Mutating a minibinder against RADIALIS

The target is the transcription factor RADIALIS from Antirrhinum majus.

Target sequence: MASTRGSGRPWSAKENKAFERALAVYDKDTPDRWANVARAVEGRTPEEVKKHYEILVEDIKYIESGKVPFPNYRTTGGNMKTDEKRFRNLKIR

Starting minibinder sequence: SLQALREAAAELRDIMGSLERQMRDARRAEREGRVSHLRAQAFLRGKERLHAEVFDVYMEVLRMMQ

A model of the two together, with the target as the first chain:
């Protein structure tokens, strides 16, 4: 993912929790989806929540592909082999 | 060779252990509010998928050693 997150203020843990709860409720692509999500998050515009959703979708794709360690978890430098590379390189014969 | 199968089984066990630790850490981070629910779930889906693949091969290796 690029470093081009939205230019607004960072999203707090409370805001993110409200956002995710709202996404579960307003899970259809209706014309008022982002207005409803914004109301649930309080203090965010529909444009802000839609942009946040688009970033989330990209983050999810990248995380699920297994290309990064757990998003907020870093233990040491990047000298650790990924478990997928270990598995794919294993020779059984 | 039986030696190669033993080494493969050991490596597969270690890979599964690593995946299991990462999944536990992700669940804890989510419970503690350090990572969002949706991001934690995406991470778990990826790790669970790989774990299932590794487990299947591990069981096959064990069967081949009989």
């Amino acid at each position: 993912m690029a470093s081009t997150r939205g230019s607004g203020r960072p999203w707090s843990a409370k805001e993110n929790k409200a956002f995710e709860r709202a996404l579960a409720v307003y899970d259809k692509d209706t014309p008022d989806r982002w207005a409803n999500v914004a109301r649930a998050v309080e203090g965010r515009t529909p444009e802000e929540v839609k942009k946040h959703y688009e970033i989330l979708v990209e983050d999810i794709k990248y995380i699920e592909s297994g290309k990064v360690p757990f998003p907020n978890y870093r233990t040491t430098g990047g000298n650790m082999k990924t478990d997928e590379k270990r598995f794919r390189n294993l020779k059984i014969r | 060779s039986l030696q190669a199968l033993r080494e493969a089984a050991a490596e597969l066990r270690d890979i599964m252990g690593s995946l299991e630790r990462q999944m536990r850490d992700a669940r804890r981070a989510e419970r503690e509010g350090r990572v969002s629910h949706l991001r934690a779930q995406a991470f778990l889906r990826g790790k669970e998928r790989l774990h299932a693949e590794v487990f299947d091969v591990y069981m096959e290796v064990l069967r081949m050693m009989q």

The structures here are computed rather than measured, so read every effect on binding as a prediction.

1. Once I15W+L38Q+F43M is in the sequence, affinity is predicted to be lower than for the starting design, which remains the incumbent. Originally, binder I15 lies against target R86 and F87, L38 against target E20 and L56, and F43 against target I63 and F70. The mutant cannot be placed reliably on the target. Added bulk, added polarity and a lost aromatic ring could each disturb this packing.

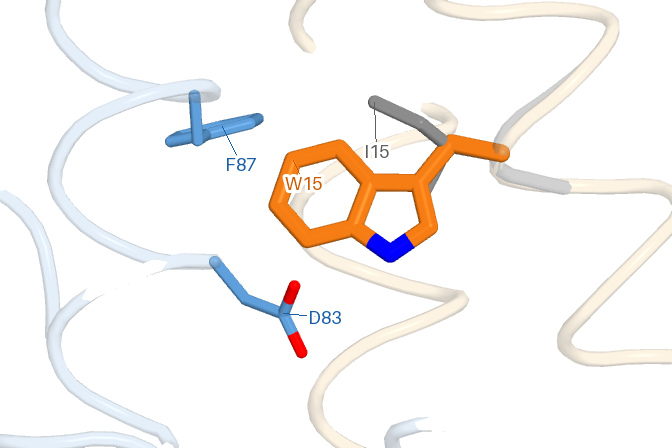
I15W near target D83 and F87, with the old binder laid onto the new pose, the old side chain gray, the new one orange and target residues blue. Only one of the repeated predictions is pictured each time, with dashes for its possible hydrogen bonds; the discussion ignores those that don't recur across predictions.

2. Carrying Q22L, the binder forms a modelled interaction with the target that roughly matches that of the incumbent. Q22, in the binder's first helix, hydrogen-bonds to target D83, which a leucine side chain cannot do. The bond may contribute little, although the mutant's position on the target is uncertain. Q22 stays.

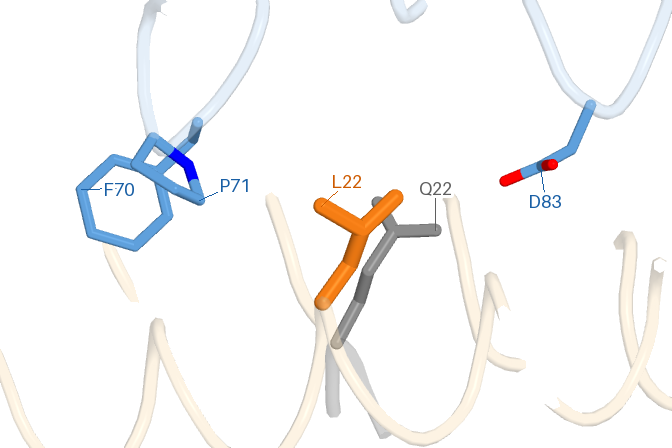
Q22L with target F70, P71 and D83.

3. Assessed for binding, the A8V+G46V mutant is predicted to hold the target more strongly, and it becomes the incumbent. Binder A8 in the first helix and G46 in the second only graze the target, whereas V8 packs against target I92 and V46 against target E64. Binder R39 also gains a salt bridge to target E20, and binder I15 and M64 reach target D83 and I92, respectively. The valines plausibly fill spare room, but neither can be credited alone.

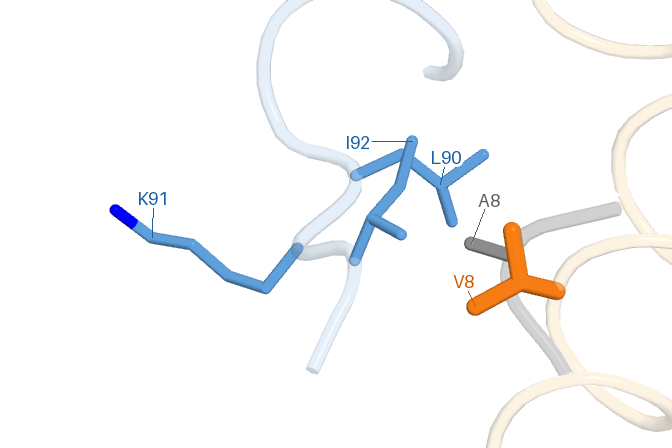
A8V with target L90, K91 and I92.

4. Introduce H37F and what you get is a slight improvement in predicted binding, which is carried forward. Position 37 opens the binder's second helix and hydrogen-bonds to target E20 through the backbone, so the bond survives the swap. Binder A29 now touches target Y73, but the phenyl ring makes no new contact that explains the gain.

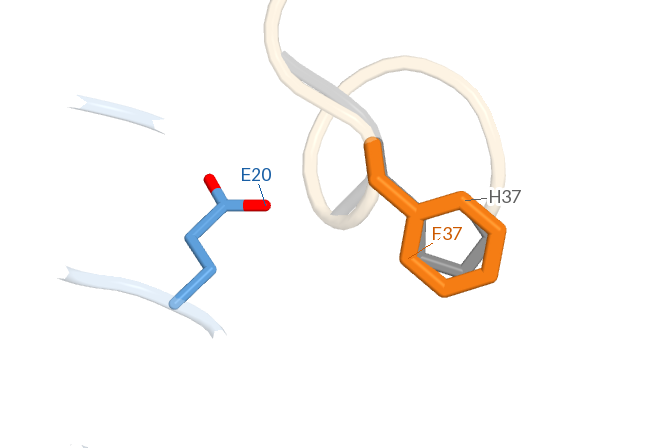
H37F with target E20.

5. Checked in silico, A4P+D25E+R34K looks like an upgrade, and it becomes the incumbent. Binder P4 only brushes target R93. E25 gives up the packing and backbone hydrogen bond that D25 makes with target Y73, and the contact between binder A29 and Y73 goes too. In the binder's loop, K34 loses the backbone hydrogen bond to target M1. These changes are mostly losses and do not explain the improvement.

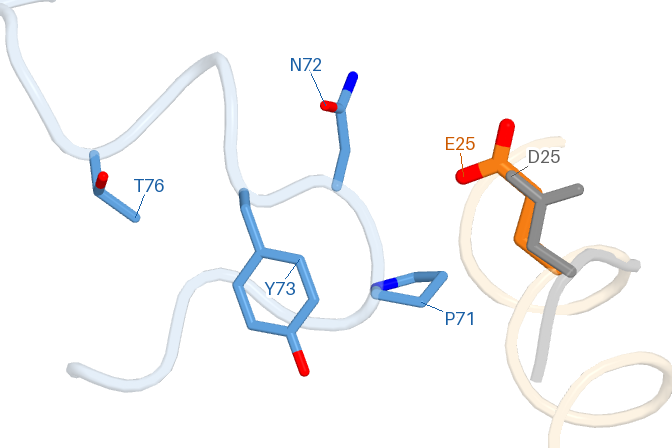
D25E with target P71, N72, Y73 and T76.

6. With I15Y+L38R+R39N in the sequence, affinity is expected to be far lower, and the incumbent stands. Binder R39 normally forms salt bridges with target E20 and D59 while lying along L56, D59 and I63. Asparagine has neither its charge nor its reach. The other mutations put larger, more polar groups at the binder's packing positions 15 and 38. No dependable complex emerges, and any of the three could be responsible.

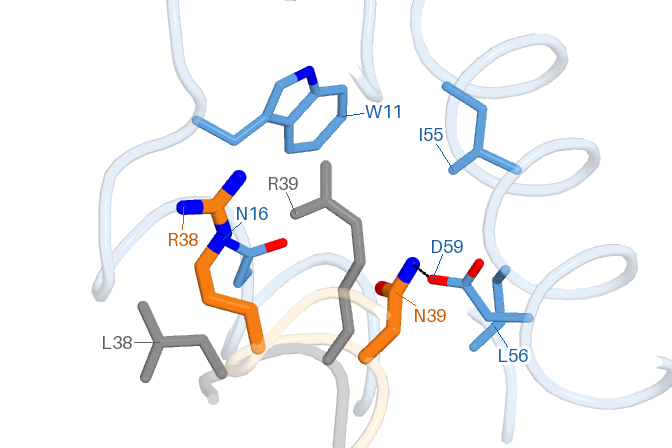
R39N and L38R near target N16, L56 and D59, with the old binder laid onto the new pose.

7. Carrying A26V, the binder is predicted to interact about as strongly as the incumbent. Both side chains rest against target F70 from the first helix, and the larger one finds no additional partner. Alanine appears sufficient and is retained.

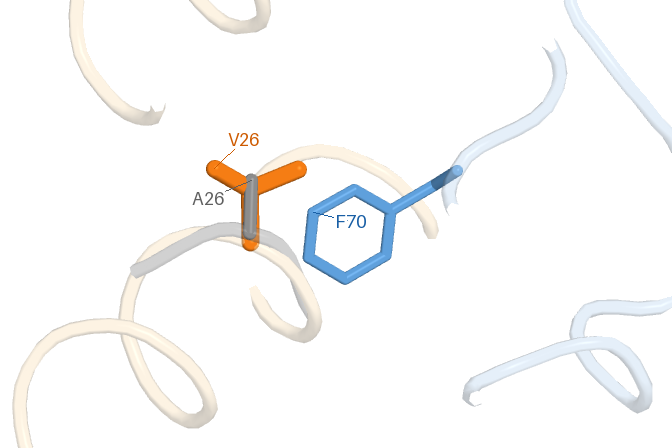
A26V with target F70.

8. When binding is computed for R39Y, the mutant binds far less strongly than the incumbent and is dropped. It has no well-defined placement on the target. This single mutation isolates binder position 39: tyrosine offers packing surface but no positive charge, suggesting that the acidic target pair E20 and D59 favors a long, flexible cation.

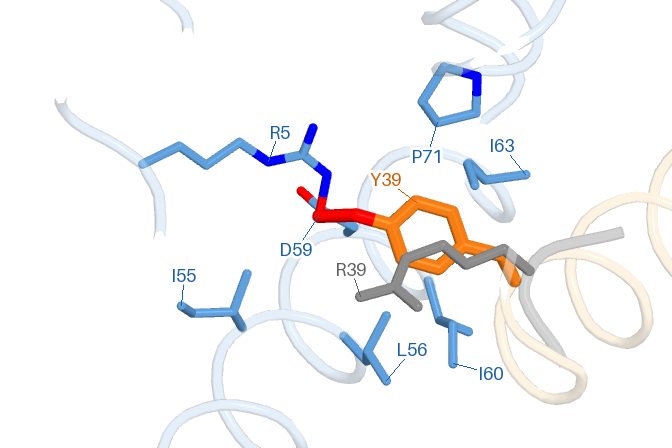
R39Y with target L56, D59, I60 and I63.

9. Introduce E25D+F37Y and you get no real shift in predicted binding, so neither is kept. Binder E25 has no stable partner, whereas D25 touches and hydrogen-bonds to target N72. Y37 preserves the backbone bond to target E20. Elsewhere, binder E30 pairs with target K17 while binder I15 leaves target D83. New contacts need not add up to a better design.

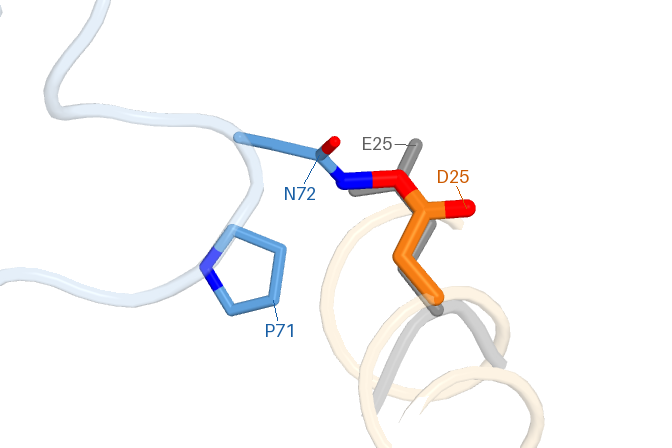
E25D with target P71 and N72.

10. Checked alone in silico, E25D looks like a probable downgrade, and E25 stays. This time binder D25 merely skims target R74, T75 and T76, while binder R39 loses its salt bridge to target E20 and its packing on I63. The same aspartate meets different parts of the target loop in different models, so its contacts there seem unreliable.

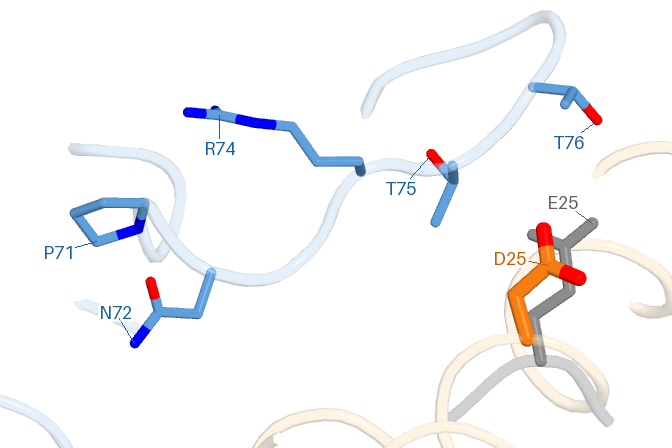
E25D with target N72, R74, T75 and T76.

11. Once L19W+M64F is in place, predicted affinity is lower, and the pair is discarded. Binder W19 keeps the leucine's packing against target D83 and adds a hydrogen bond, but binder Q22 loses its own bond to D83. Near the end of the second helix, F64 loses the methionine's contact with target I92, which binder V8 also leaves. Looser packing around I92 may outweigh the new polar contacts.

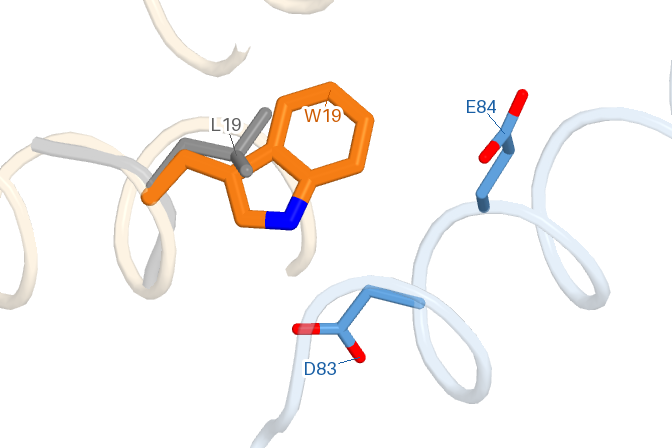
L19W with target D83 and E84.

12. Carrying E11I+V54A, the binder forms a far weaker predicted interaction, so the incumbent holds. Binder E11 normally makes a salt bridge with target R86 and touches L90, while binder V54 sits against target F87. Isoleucine removes the charge and alanine shrinks the hydrophobic surface. Either loss could matter, and the mutant's docking is too uncertain to show new contacts.

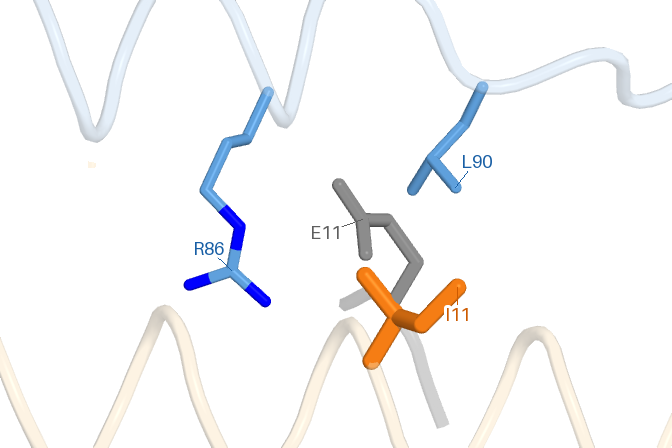
E11I with target R86 and L90.

13. Assessed for binding, R39W+E53Q is predicted to be far weaker than the incumbent and is not kept. Binder W39 still covers target L56, D59 and I63, even hydrogen-bonding to D59, and binder Q53 still touches target F87. However, the salt bridges to target E20, D59 and R88 are gone, and the binder shifts. As with R39Y, aromatic bulk seems a poor substitute for charge, though E53Q may share the blame.

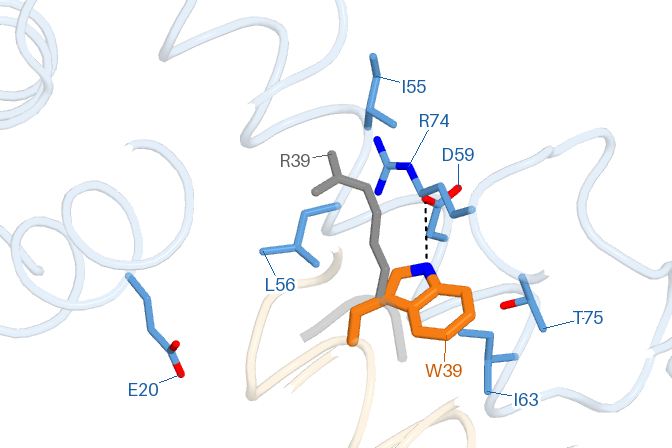
R39W with target E20, L56, D59 and I63.

14. Introduce G33E+V46R and modelled binding hardly moves, leaving the incumbent in place. Where the loop glycine scarcely reaches target A13, binder E33 forms a salt bridge with target K17 and a backbone bond with M1. Binder R46 retains packing on target E64, hydrogen-bonds to the backbone of E64 and S65, and pairs with E84. The cost of desolvating these charges, or the packing lost at binder V8 and I15, may cancel the gains.

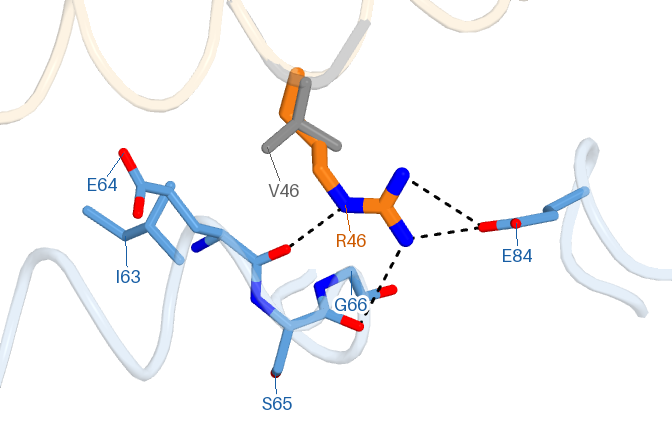
V46R with target E64, S65, G66 and E84.

15. Checked in silico, V8A+F43W looks like a wash and is not adopted. Binder A8 largely gives up the valine's packing against target L90 and I92. Binder W43 keeps target I63 and F70 and extends to V68 and P69. A loss at one site may offset a gain at the other, or both effects may be small.

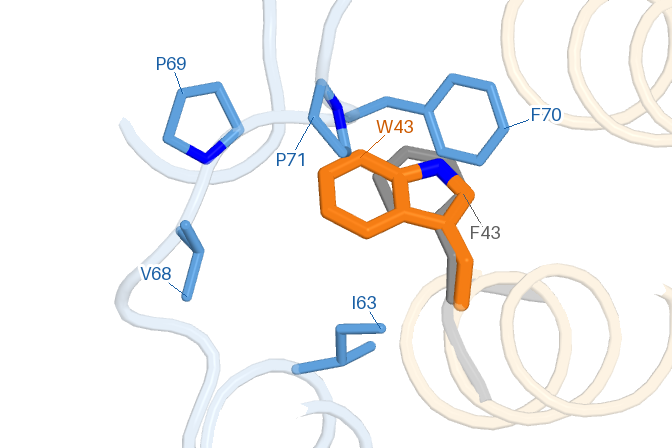
F43W with target I63, V68, P69 and F70.

16. Once E53W is in the sequence, affinity is predicted to be far lower, so E53 stays. From the binder's second helix, this glutamate both packs against target F87 and forms a salt bridge with R88. Tryptophan cannot make that bridge and may be too bulky. With no trustworthy bound arrangement, the two explanations cannot be separated.

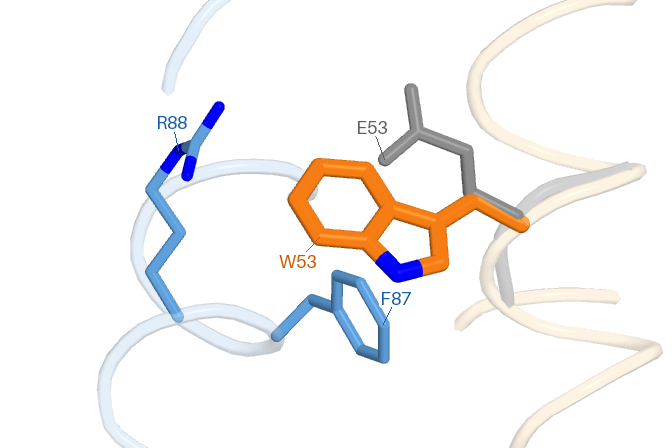
E53W with target F87 and R88.

17. Carrying E25D+K34R+F37H, the binder forms a predicted interaction that about matches the incumbent's, and these reversions are not kept. Binder D25 regains target Y73, R34 trades the lysine's marginal contact for hydrogen bonds to target A2 and N72, and H37 keeps the backbone bond to target E20. Binder V8 loses target I92, and binder R39 its bridge to E20. Taken together, the three mutated positions appear tolerant.

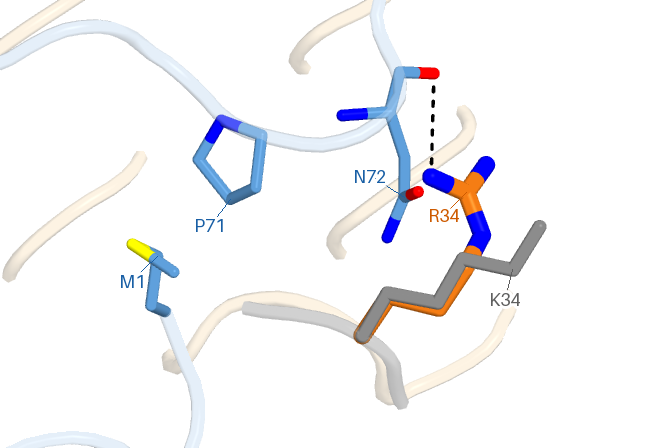
K34R with target M1, P71 and N72.

18. When binding is computed for V35L, the mutant binds about as strongly as the incumbent, which stays. Either residue in the binder's loop leans on target F70. Binder Q22 and F43 gain contacts with target M80, while binder V8, I15 and R39 each lose one, so the longer side chain seems to bring no net benefit.

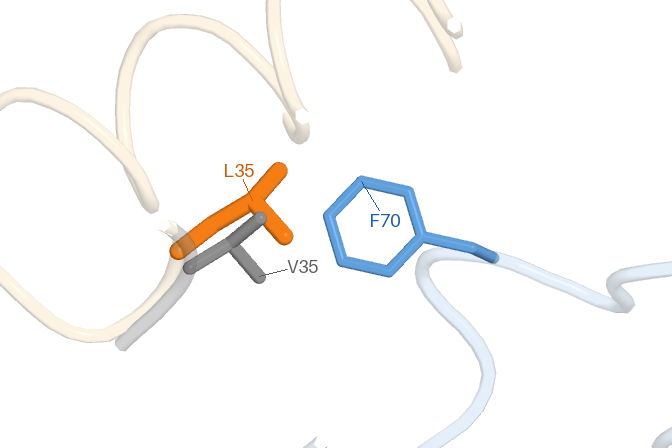
V35L with target F70.

19. Introduce I15K and what you get is a steep decline in predicted binding, so I15 is retained. This first-helix isoleucine nestles against target D83, R86 and F87, whereas the lysine mutant finds no convincing fit. Burying a positive charge beside the target's R86 and the ring of F87 is probably costly, even with D83 nearby.

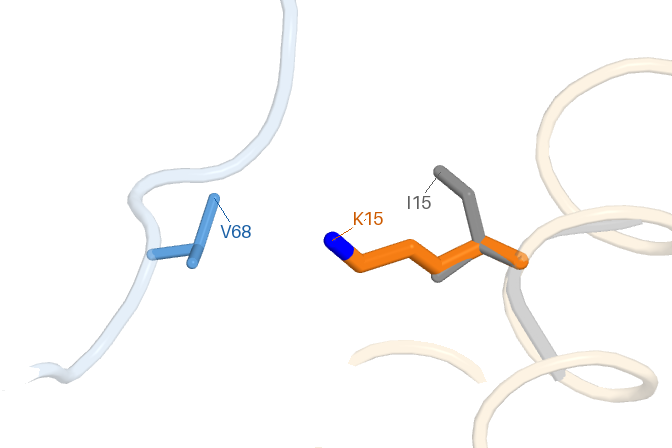
I15K with target V68, the old binder laid onto the new pose.

The best design overall is mutant 5, which carries A4P+A8V+D25E+R34K+H37F+G46V. It is predicted to bind far better than the starting design, with moderate confidence in the modelled interface.

Final sequence: SLQPLREVAAELRDIMGSLERQMREARRAEREGKVSFLRAQAFLRVKERLHAEVFDVYMEVLRMMQ

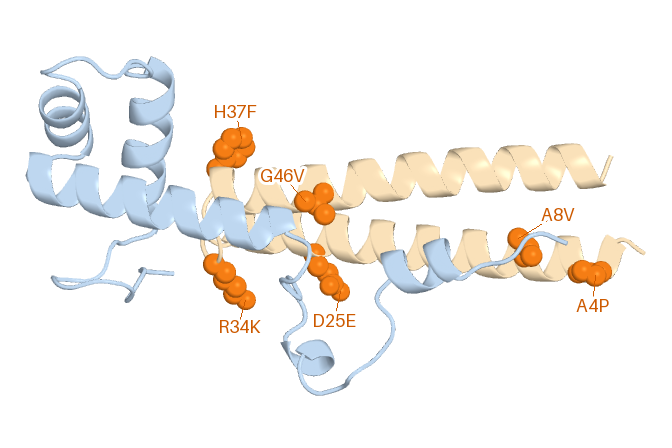
The final complex, with the target pale blue, the binder pale orange and side chains that differ from the start as orange spheres.

The predictions favor a binder that combines hydrophobic packing with well-placed charges. Single mutations give the clearest evidence for three binder residues: arginine at 39, spanning target E20 and D59; a nonpolar isoleucine at 15, against target R86 and F87; and glutamate at 53, beside target F87 and R88. The models also surround target F87 with binder L12, L50, V54 and V57, pair target R86 with binder E11 and D14, and cover target L56, I63 and F70 with binder L38 and F43, though none of these is tested alone.

Valines at binder positions 8 and 46 are favored as a pair, and phenylalanine at 37 slightly so. Larger aliphatic residues at 26 or 35, or added charges at 33 and 46 together, bring no predicted advantage. Above all, the predictions favor avoiding aromatic replacements for binder R39 or E53 and keeping positive charge out of position 15.